Target, the flagellar protein FlgN from Anaerosalibacter massiliensis: MVTFKEELMRILEKQLDLLINLDRVVVEKTELIIDNDVDRLNEMITKEERLIDKIASLELEREHLLDSWGITKEMPLSTIISEMPGEKKDIEILREKLCNILISIDEKNKTNNFLIKDSLEWIEFNLNLMTNATTPYIYGNENKKTSSKNNFFDRQV

Starting design, a 66-residue minibinder: MTRAERRARAARRMIRFASFLLGPELGYEIVERQFRNLPLADELIPERRVLRAVRRRLFGPGADRA

Predicted starting complex, target first:
């Protein structure tokens, strides 16, 4: 006979393992964005999506588990643990690990968001130079405004 | 199901997961940030950018949102 605590921990441990992998993917994305390694970045985005889908599928299992025990989906894990009988140090530690890894991933996503936007601005700047240039090396110190033209790249971002 | 629809469904489930652990405000913020970054990162990939530009020429700006 498997207890509610054992079933909940099984699901959460699987989610933790996937989050640890997601954390590594997010770290690797940072490096790949900086290095402009678009082929490896493409692979990493795909891996990221697969990991997220697996975590989301396990979340559905967790919701079904709680429903089968008559526990509302809105009840936070901390409340569920506080109401558990017996030893609960292990699930308290698991909760702490899950919370910490989510926060860690989010901090790295903040950094990646900044880097992605910075890289996109640099790409857009260079595309505009290529489409607006008429004479590559005749700038001087004067006003450098040239007429720009509409092209389909201007509407991507 | 489109890619955007799959991402939205995953986002809703991930919001429930993160809210279960961290509460509804922080849970929502963390997941919302994750799911904004995915389409931004797509823009760094030349193949995905070219495909999107071709779709816009053939079908108009709405095609970008899939």
């Amino acid at each position: 006979m498997v207890t509610f605590k054992e079933e909940l921990m099984r699901i959460l441990e699987k989610q933790l393992d996937l989050l640890i992998n997601l954390d590594r993917v997010v770290v690797e994305k940072t490096e790949l964005i900086i290095d402009n390694d678009v082929d490896r970045l493409n692979e990493m985005i795909t891996k990221e999506e697969r990991l997220i889908d697996k975590i989301a599928s396990l979340e559905l299992e967790r919701e079904h588990l709680l429903d089968s025990w008559g526990i509302t989906k809105e009840m936070p894990l901390s409340t569920i643990i506080s109401e558990m009988p017996g030893e609960k140090k292990d699930i308290e530690i698991l909760r702490e690990k899950l919370c910490n890894i989510l926060i860690s991933i989010d901090e790295k996503n903040k950094t990646n968001n900044f880097l992605i936007k910075d890289s996109l601005e640099w790409i857009e700047f260079n595309l505009n130079l290529m489409t607006n240039a008429t004479t590559p090396y005749i700038y001087g110190n004067e006003n450098k405004k040239t007429s720009s033209k509409n092209n389909f790249f201007d509407r991507q971002v | 199901m489109t890619r955007a629809e799959r991402r939205a469904r995953a986002a809703r489930r991930m919001i429930r997961f993160a809210s279960f652990l961290l509460g509804p405000e922080l849970g929502y913020e963390i997941v919302e940030r994750q799911f904004r970054n995915l389409p931004l990162a797509d823009e760094l990939i030349p193949e995905r950018r070219v495909l999107r530009a071709v779709r816009r020429r053939l079908f108009g700006p709405g095609a970008d949102r899939a």

The site is a long, mostly helical surface. Binder helix 1 lies against target Ile55, Ala56, Leu77 and Leu102, with acidic residues alongside, while helix 2 runs past target Ile52 toward Val38, Leu41 and Leu120. All structures and binding effects here are inferred by computation, not observed. Each variant is made from the best design so far, the incumbent, and compared with it.

## Variant 1: position 17

Changing binder phenylalanine 17 to arginine yields a design predicted to grip the target far less firmly. Phe17, in helix 1, sits against target Gln15, Leu19, Ile55, Glu59 and Leu102. With arginine, the binder cannot be placed reliably, plausibly because burying a charge in this largely hydrophobic pocket is costly. The starting design stays.

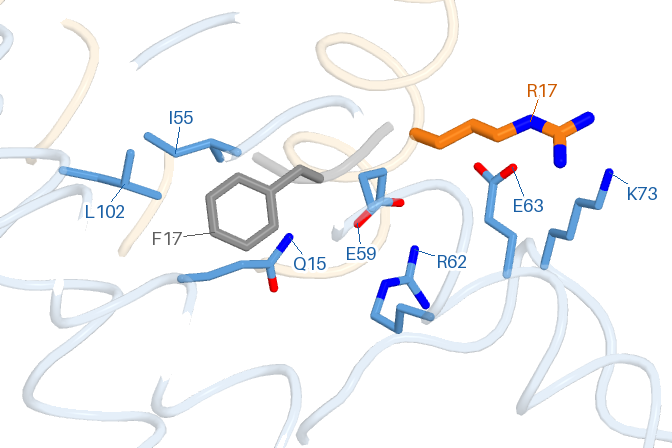
Phenylalanine 17 to arginine, overlaid on the earlier pose, with the old side chain gray, the new one orange and target residues including Ile55, Glu59 and Leu102 blue. Here and below, any dashes link polar atoms that lie close in one sampled model; only those that persist from model to model count as bonds in the text.

## Variant 2: positions 22 and 44

The computed binding call for leucine 22 to methionine with leucine 44 to arginine is a large loss, and both are dropped. Binder Met22 keeps target Cys99 and Leu102 but loses Ile103. Binder Leu44, in helix 2, nestles among target Ile33, Leu41, Ile116, Ser119 and Leu120, whereas arginine finds no lasting partner. The pose also shifts. Vacating that hydrophobic pocket is the likelier cause, though neither substitution is tested alone.

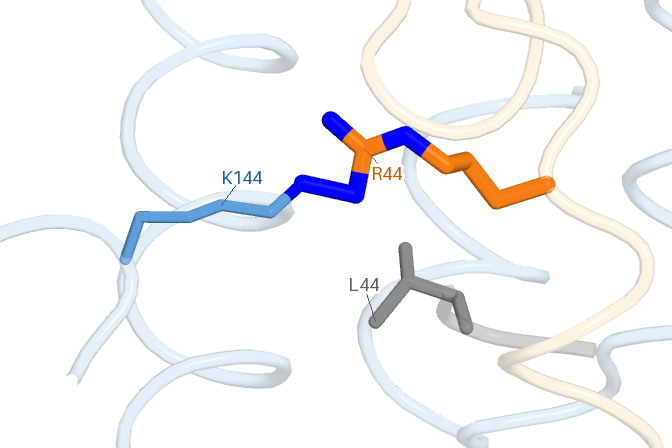
Leucine 44 to arginine near target Lys144, with the old binder overlaid on the new pose.

## Variant 3: positions 14 and 17

Swapped into the incumbent, methionine 14 to isoleucine and phenylalanine 17 to histidine severely impair predicted binding. Binder Met14 normally covers target Ile55 and Ala56, beside the pocket holding binder Phe17. The variant has no trustworthy placement and is discarded. Histidine is smaller and more polar than phenylalanine, and isoleucine is stiffer than methionine, so either could spoil the fit.

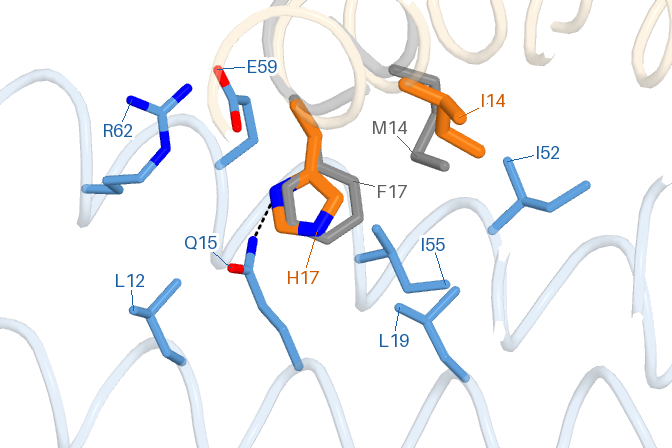
Phenylalanine 17 to histidine and methionine 14 to isoleucine, near target Leu19, Ile52, Ile55 and Glu59.

## Variant 4: position 49

According to the structural model, arginine 49 to valine leaves binding essentially unaffected, so the incumbent stands. Binder Arg49, in helix 2, only grazes target Ile123 and Leu127, and valine makes no persistent contact. Although nearby binder residues lose some packing, this side chain appears to contribute little.

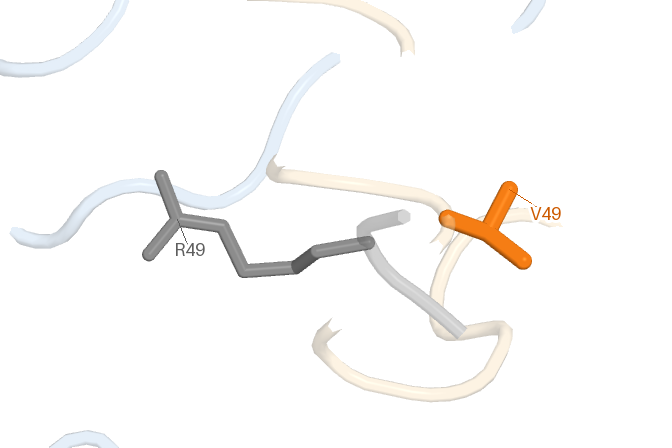
Arginine 49 to valine, with the old binder overlaid on the new pose and no target residue close enough to draw.

## Variant 5: positions 3 and 48

Arginine 3 to tyrosine plus arginine 48 to glutamate gives a binder expected to hold about as firmly as the incumbent. Binder position 3 trades its salt bridge with target Glu49 for a hydrogen bond and packing. Position 48 trades a hydrogen bond to target Asn42 for contact with Val38. The pose moves, and binder Arg7 also loses its salt bridge. The exchanges may roughly cancel, and neither substitution is kept.

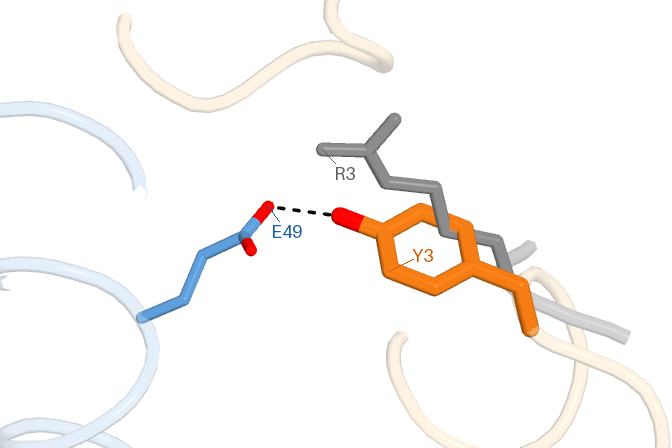
Arginine 3 to tyrosine beside target Glu49.

## Variant 6: position 45

For binder isoleucine 45 to valine, the prediction is a gain in binding. The isoleucine, in helix 2, touches target Val38, Leu41, Asn42 and the target's own Ile45. Valine keeps all but the last. No added contact explains the gain, but a side chain one carbon smaller may let the helix seat more comfortably. This variant becomes the incumbent.

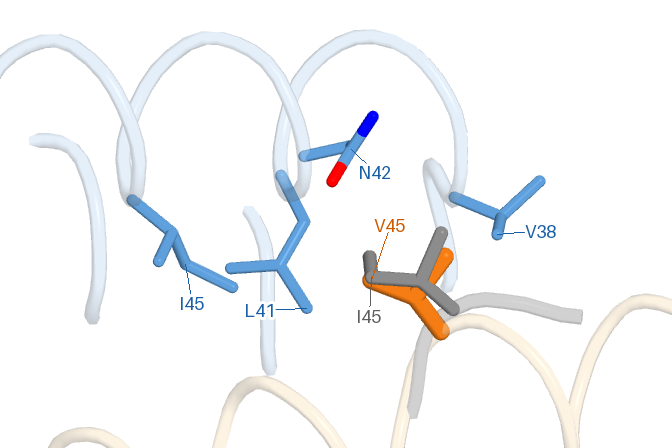
Binder isoleucine 45 to valine against target Val38, Leu41, Asn42 and Ile45.

## Variant 7: positions 46 and 50

Introduced together, proline 46 to leucine and valine 50 to asparagine boost modelled binding, and both join Val45 in the incumbent. Binder position 46 has no stable target contact immediately before or after, and Asn50 only brushes target Leu127, where valine packed. Elsewhere, binder Arg13 reaches target Leu60 and binder Asn37 hydrogen-bonds to target Asn113, while binder Gln34 loses its hydrogen bonds.

The local contacts do not explain the improvement. Proline lacks the backbone hydrogen a helix needs for hydrogen bonding, so replacing it may steady helix 2, but the two effects cannot be separated.

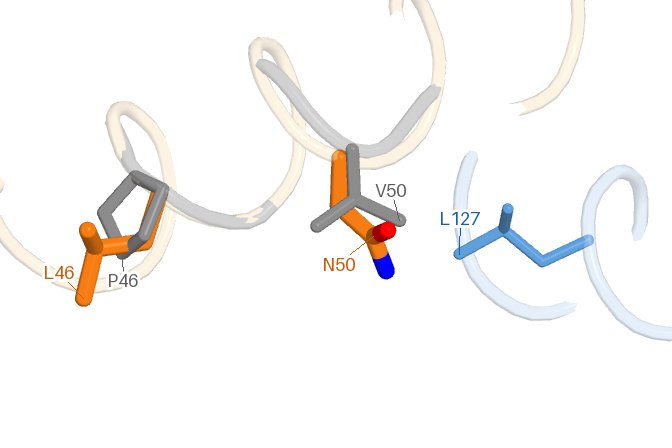
Valine 50 to asparagine and proline 46 to leucine, with target Leu127.

## Variant 8: position 51

In the model, leucine 51 to valine makes no real difference to binding. Binder Leu51 spans target Trp122, Ile123, Leu127 and Met130. The shorter valine reaches just Ile123 and Leu127, which suggests that partial coverage of this hydrophobic patch is enough. Leucine stays.

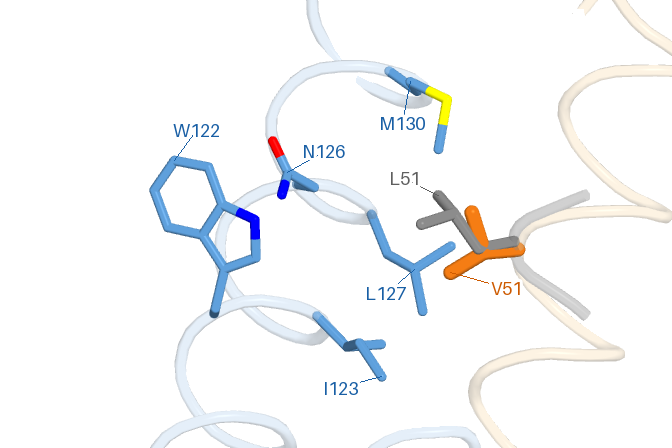
Leucine 51 to valine facing target Trp122, Ile123, Leu127 and Met130.

## Variant 9: positions 16 and 49

Arginine 16 to lysine with arginine 49 to leucine produces a predicted grip much like the incumbent's. Binder Lys16 preserves the positive charge and the salt bridge to target Glu63. Binder Arg49 by now touches target Val38 and pairs with Asp39, and leucine retains only the Val38 contact. That salt bridge therefore looks dispensable. Neither substitution is carried forward.

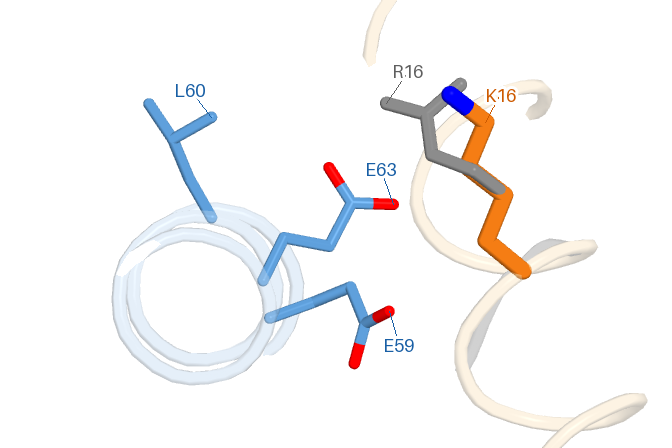
Arginine 16 to lysine near target Glu59, Leu60 and Glu63.

## Variant 10: positions 13 and 35

The computed verdict on arginine 13 to asparagine with phenylalanine 35 to arginine is no change, and the incumbent remains. Binder Asn13 still rests on target Ala56 and Leu60, while Arg35 gives up the phenylalanine's contact with target Ile52. Binder Phe35 thus seems peripheral, since the same substitution at the more enclosed Phe17 is so damaging.

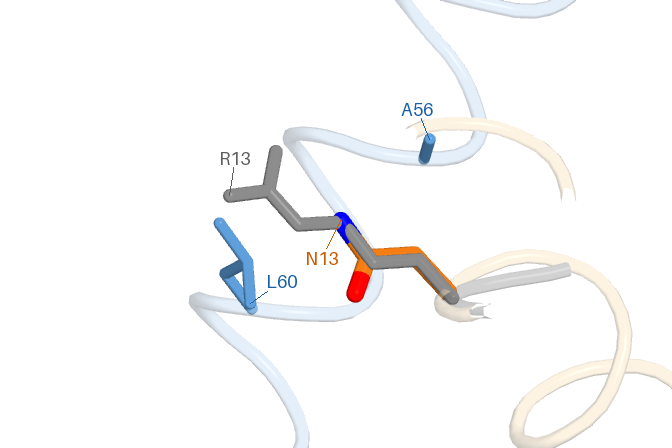
Arginine 13 to asparagine over target Ala56 and Leu60.

## Variant 11: positions 22 and 43

Placed in the incumbent, leucine 22 to valine and glutamate 43 to arginine do not appreciably alter predicted binding. Binder Val22 holds target Cys99 but no longer reaches Leu102. Binder position 43 leans on target Leu120 with either charge, probably through the nonpolar stem both side chains share. Hydrogen bonds regained by binder Gln34 may offset the lost packing. The pair is not adopted.

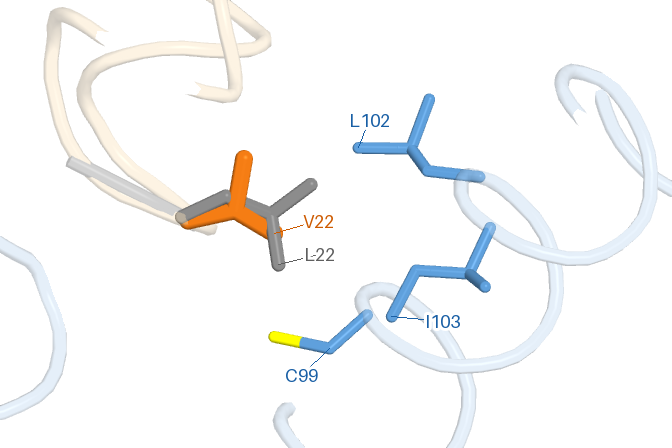
Leucine 22 to valine beside target Cys99, Leu102 and Ile103.

## Variant 12: position 42

As modelled, aspartate 42 to glutamate leaves binding where it was. Binder Asp42 skims target Ile45. The longer glutamate packs against it but also brings a negative charge near target Glu49, so repulsion may cancel the benefit. Aspartate is retained.

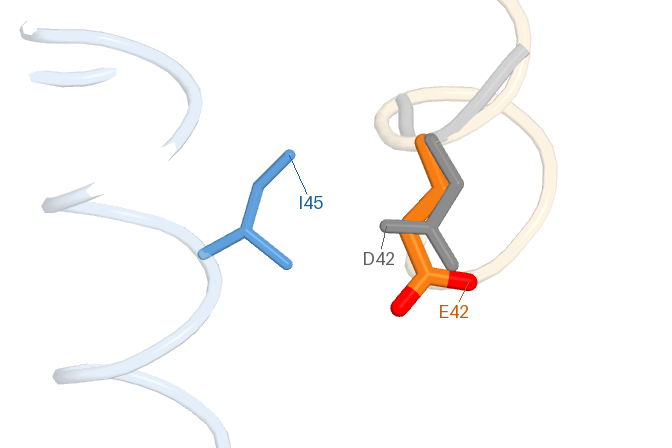
Aspartate 42 to glutamate next to target Ile45.

## Variant 13: position 45

Valine 45 to threonine yields a binder predicted to hold on about as tightly as the incumbent, which keeps its valine. Contact with target Val38, Leu41 and Asn42 becomes glancing, while binder Gln34 recovers hydrogen bonds to target Glu48 and Asn109. Threonine is polar but shaped like valine. Given that the larger isoleucine does worse, size may matter more here than hydrophobicity.

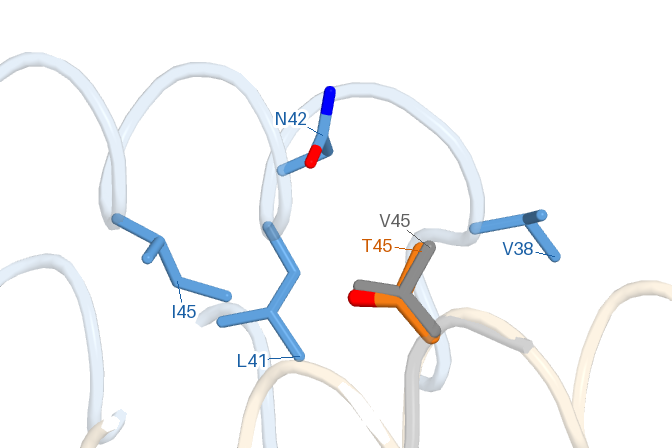
Valine 45 to threonine among target Val38, Leu41, Asn42 and Ile45.

## Variant 14: positions 20 and 30

The binding prediction for phenylalanine 20 to methionine with isoleucine 30 to valine is no change, and neither is kept. Binder Met20 loses target Pro76 and Ile80 but still meets Arg62 and Leu77. The hydrogen bond to target Leu77 survives, as it joins the two backbones. Binder Val30 contacts target Asp106 as isoleucine does. Both nonpolar replacements apparently preserve enough of the fit.

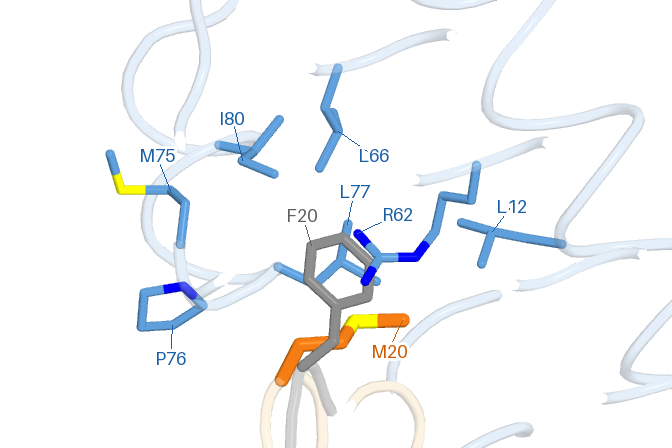
Phenylalanine 20 to methionine near target Arg62, Pro76, Leu77 and Ile80.

## Variant 15: positions 35 and 51

Swapping in phenylalanine 35 to tyrosine and leucine 51 to isoleucine does not shift computed binding, so the incumbent holds. Binder Tyr35 loses touch with target Ile52, while binder Ile51 keeps target Ile123, Leu127 and Met130 but not Trp122. This fits the earlier signs that position 35 is expendable and position 51 accepts various aliphatic residues.

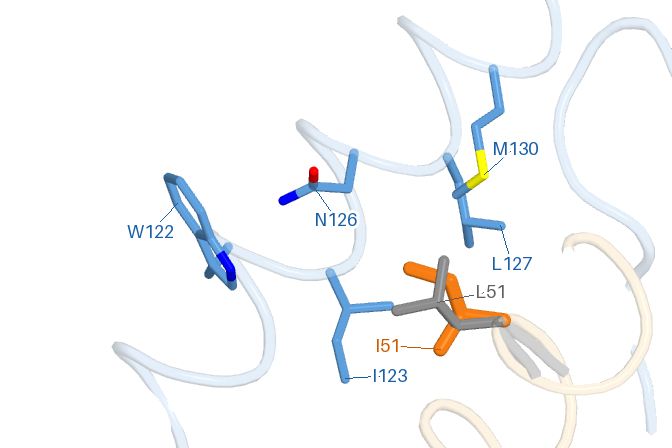
Leucine 51 to isoleucine against target Trp122, Ile123, Leu127 and Met130.

## Variant 16: positions 44 and 49

According to the model, leucine 44 to lysine with arginine 49 to leucine sharply decreases binding, and the pair is rejected. Binder Lys44 abandons the leucine's pocket, keeping only a faint contact with target Leu120. Binder Leu49 stays on target Val38 without the salt bridge to Asp39. Because variant 9 tolerates Leu49, suspicion falls on position 44, where, as in variant 2, a charged side chain fails to fill a hydrophobic site.

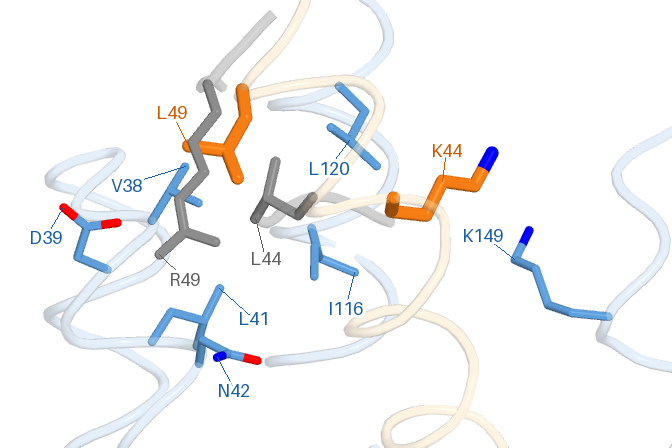
Leucine 44 to lysine and arginine 49 to leucine, near target Val38, Asp39, Leu41, Ile116 and Leu120.

## Variant 17: position 37

Asparagine 37 to threonine gives a binder whose expected grip matches the incumbent's. Binder Asn37 both packs against and hydrogen-bonds to target Asn113. Threonine keeps the hydrogen bond, which suggests that a small polar residue suffices. The substitution is not taken up.

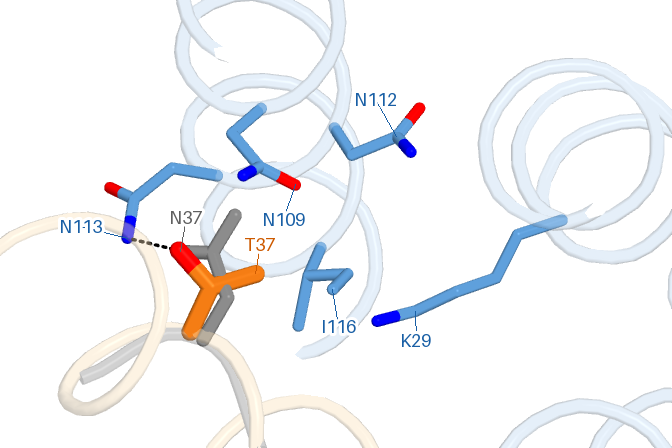
Asparagine 37 to threonine near target Asn109, Asn113 and Ile116.

## The resulting design and what the target favors

The best design is variant 7, which carries isoleucine 45 to valine, proline 46 to leucine and valine 50 to asparagine. It is predicted to bind far better than the start, with a confidently modelled interface.

Final sequence: MTRAERRARAARRMIRFASFLLGPELGYEIVERQFRNLPLADELVLERRNLRAVRRRLFGPGADRA

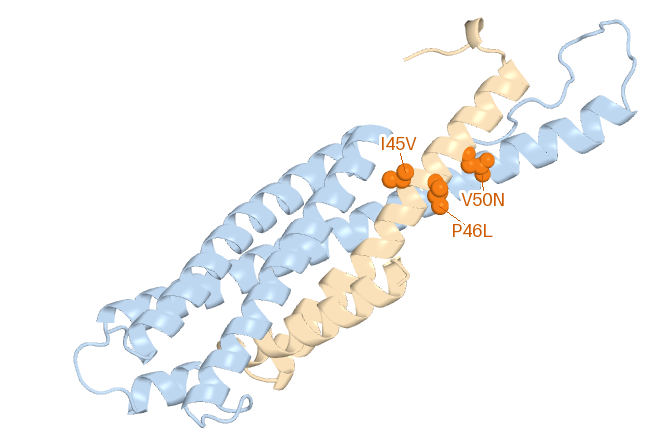
The whole final complex, with the target pale blue, the binder pale orange and side chains that differ from the start as orange spheres.

The predictions favor a hydrophobic anchor on each binder helix: Phe17 against target Leu19, Ile55 and Leu102, and Leu44 among target Ile33, Leu41, Ile116 and Leu120. Every variant that replaces either with a basic or polar residue fares far worse, so those are the substitutions to avoid, although only arginine at 17 is tested alone. At binder position 45, compact valine or threonine is favored over isoleucine, and Leu46 with Asn50 is favored over proline with valine.

Around those anchors the models allow more freedom. Binder positions 20, 22 and 51 accept the other nonpolar side chains tried, position 16 pairs with target Glu63 as arginine or lysine, and position 37 bonds to target Asn113 as asparagine or threonine. Binder positions 3, 13, 35, 43, 48 and 49 even tolerate changes of charge in the combinations tried, though with no predicted gain in binding.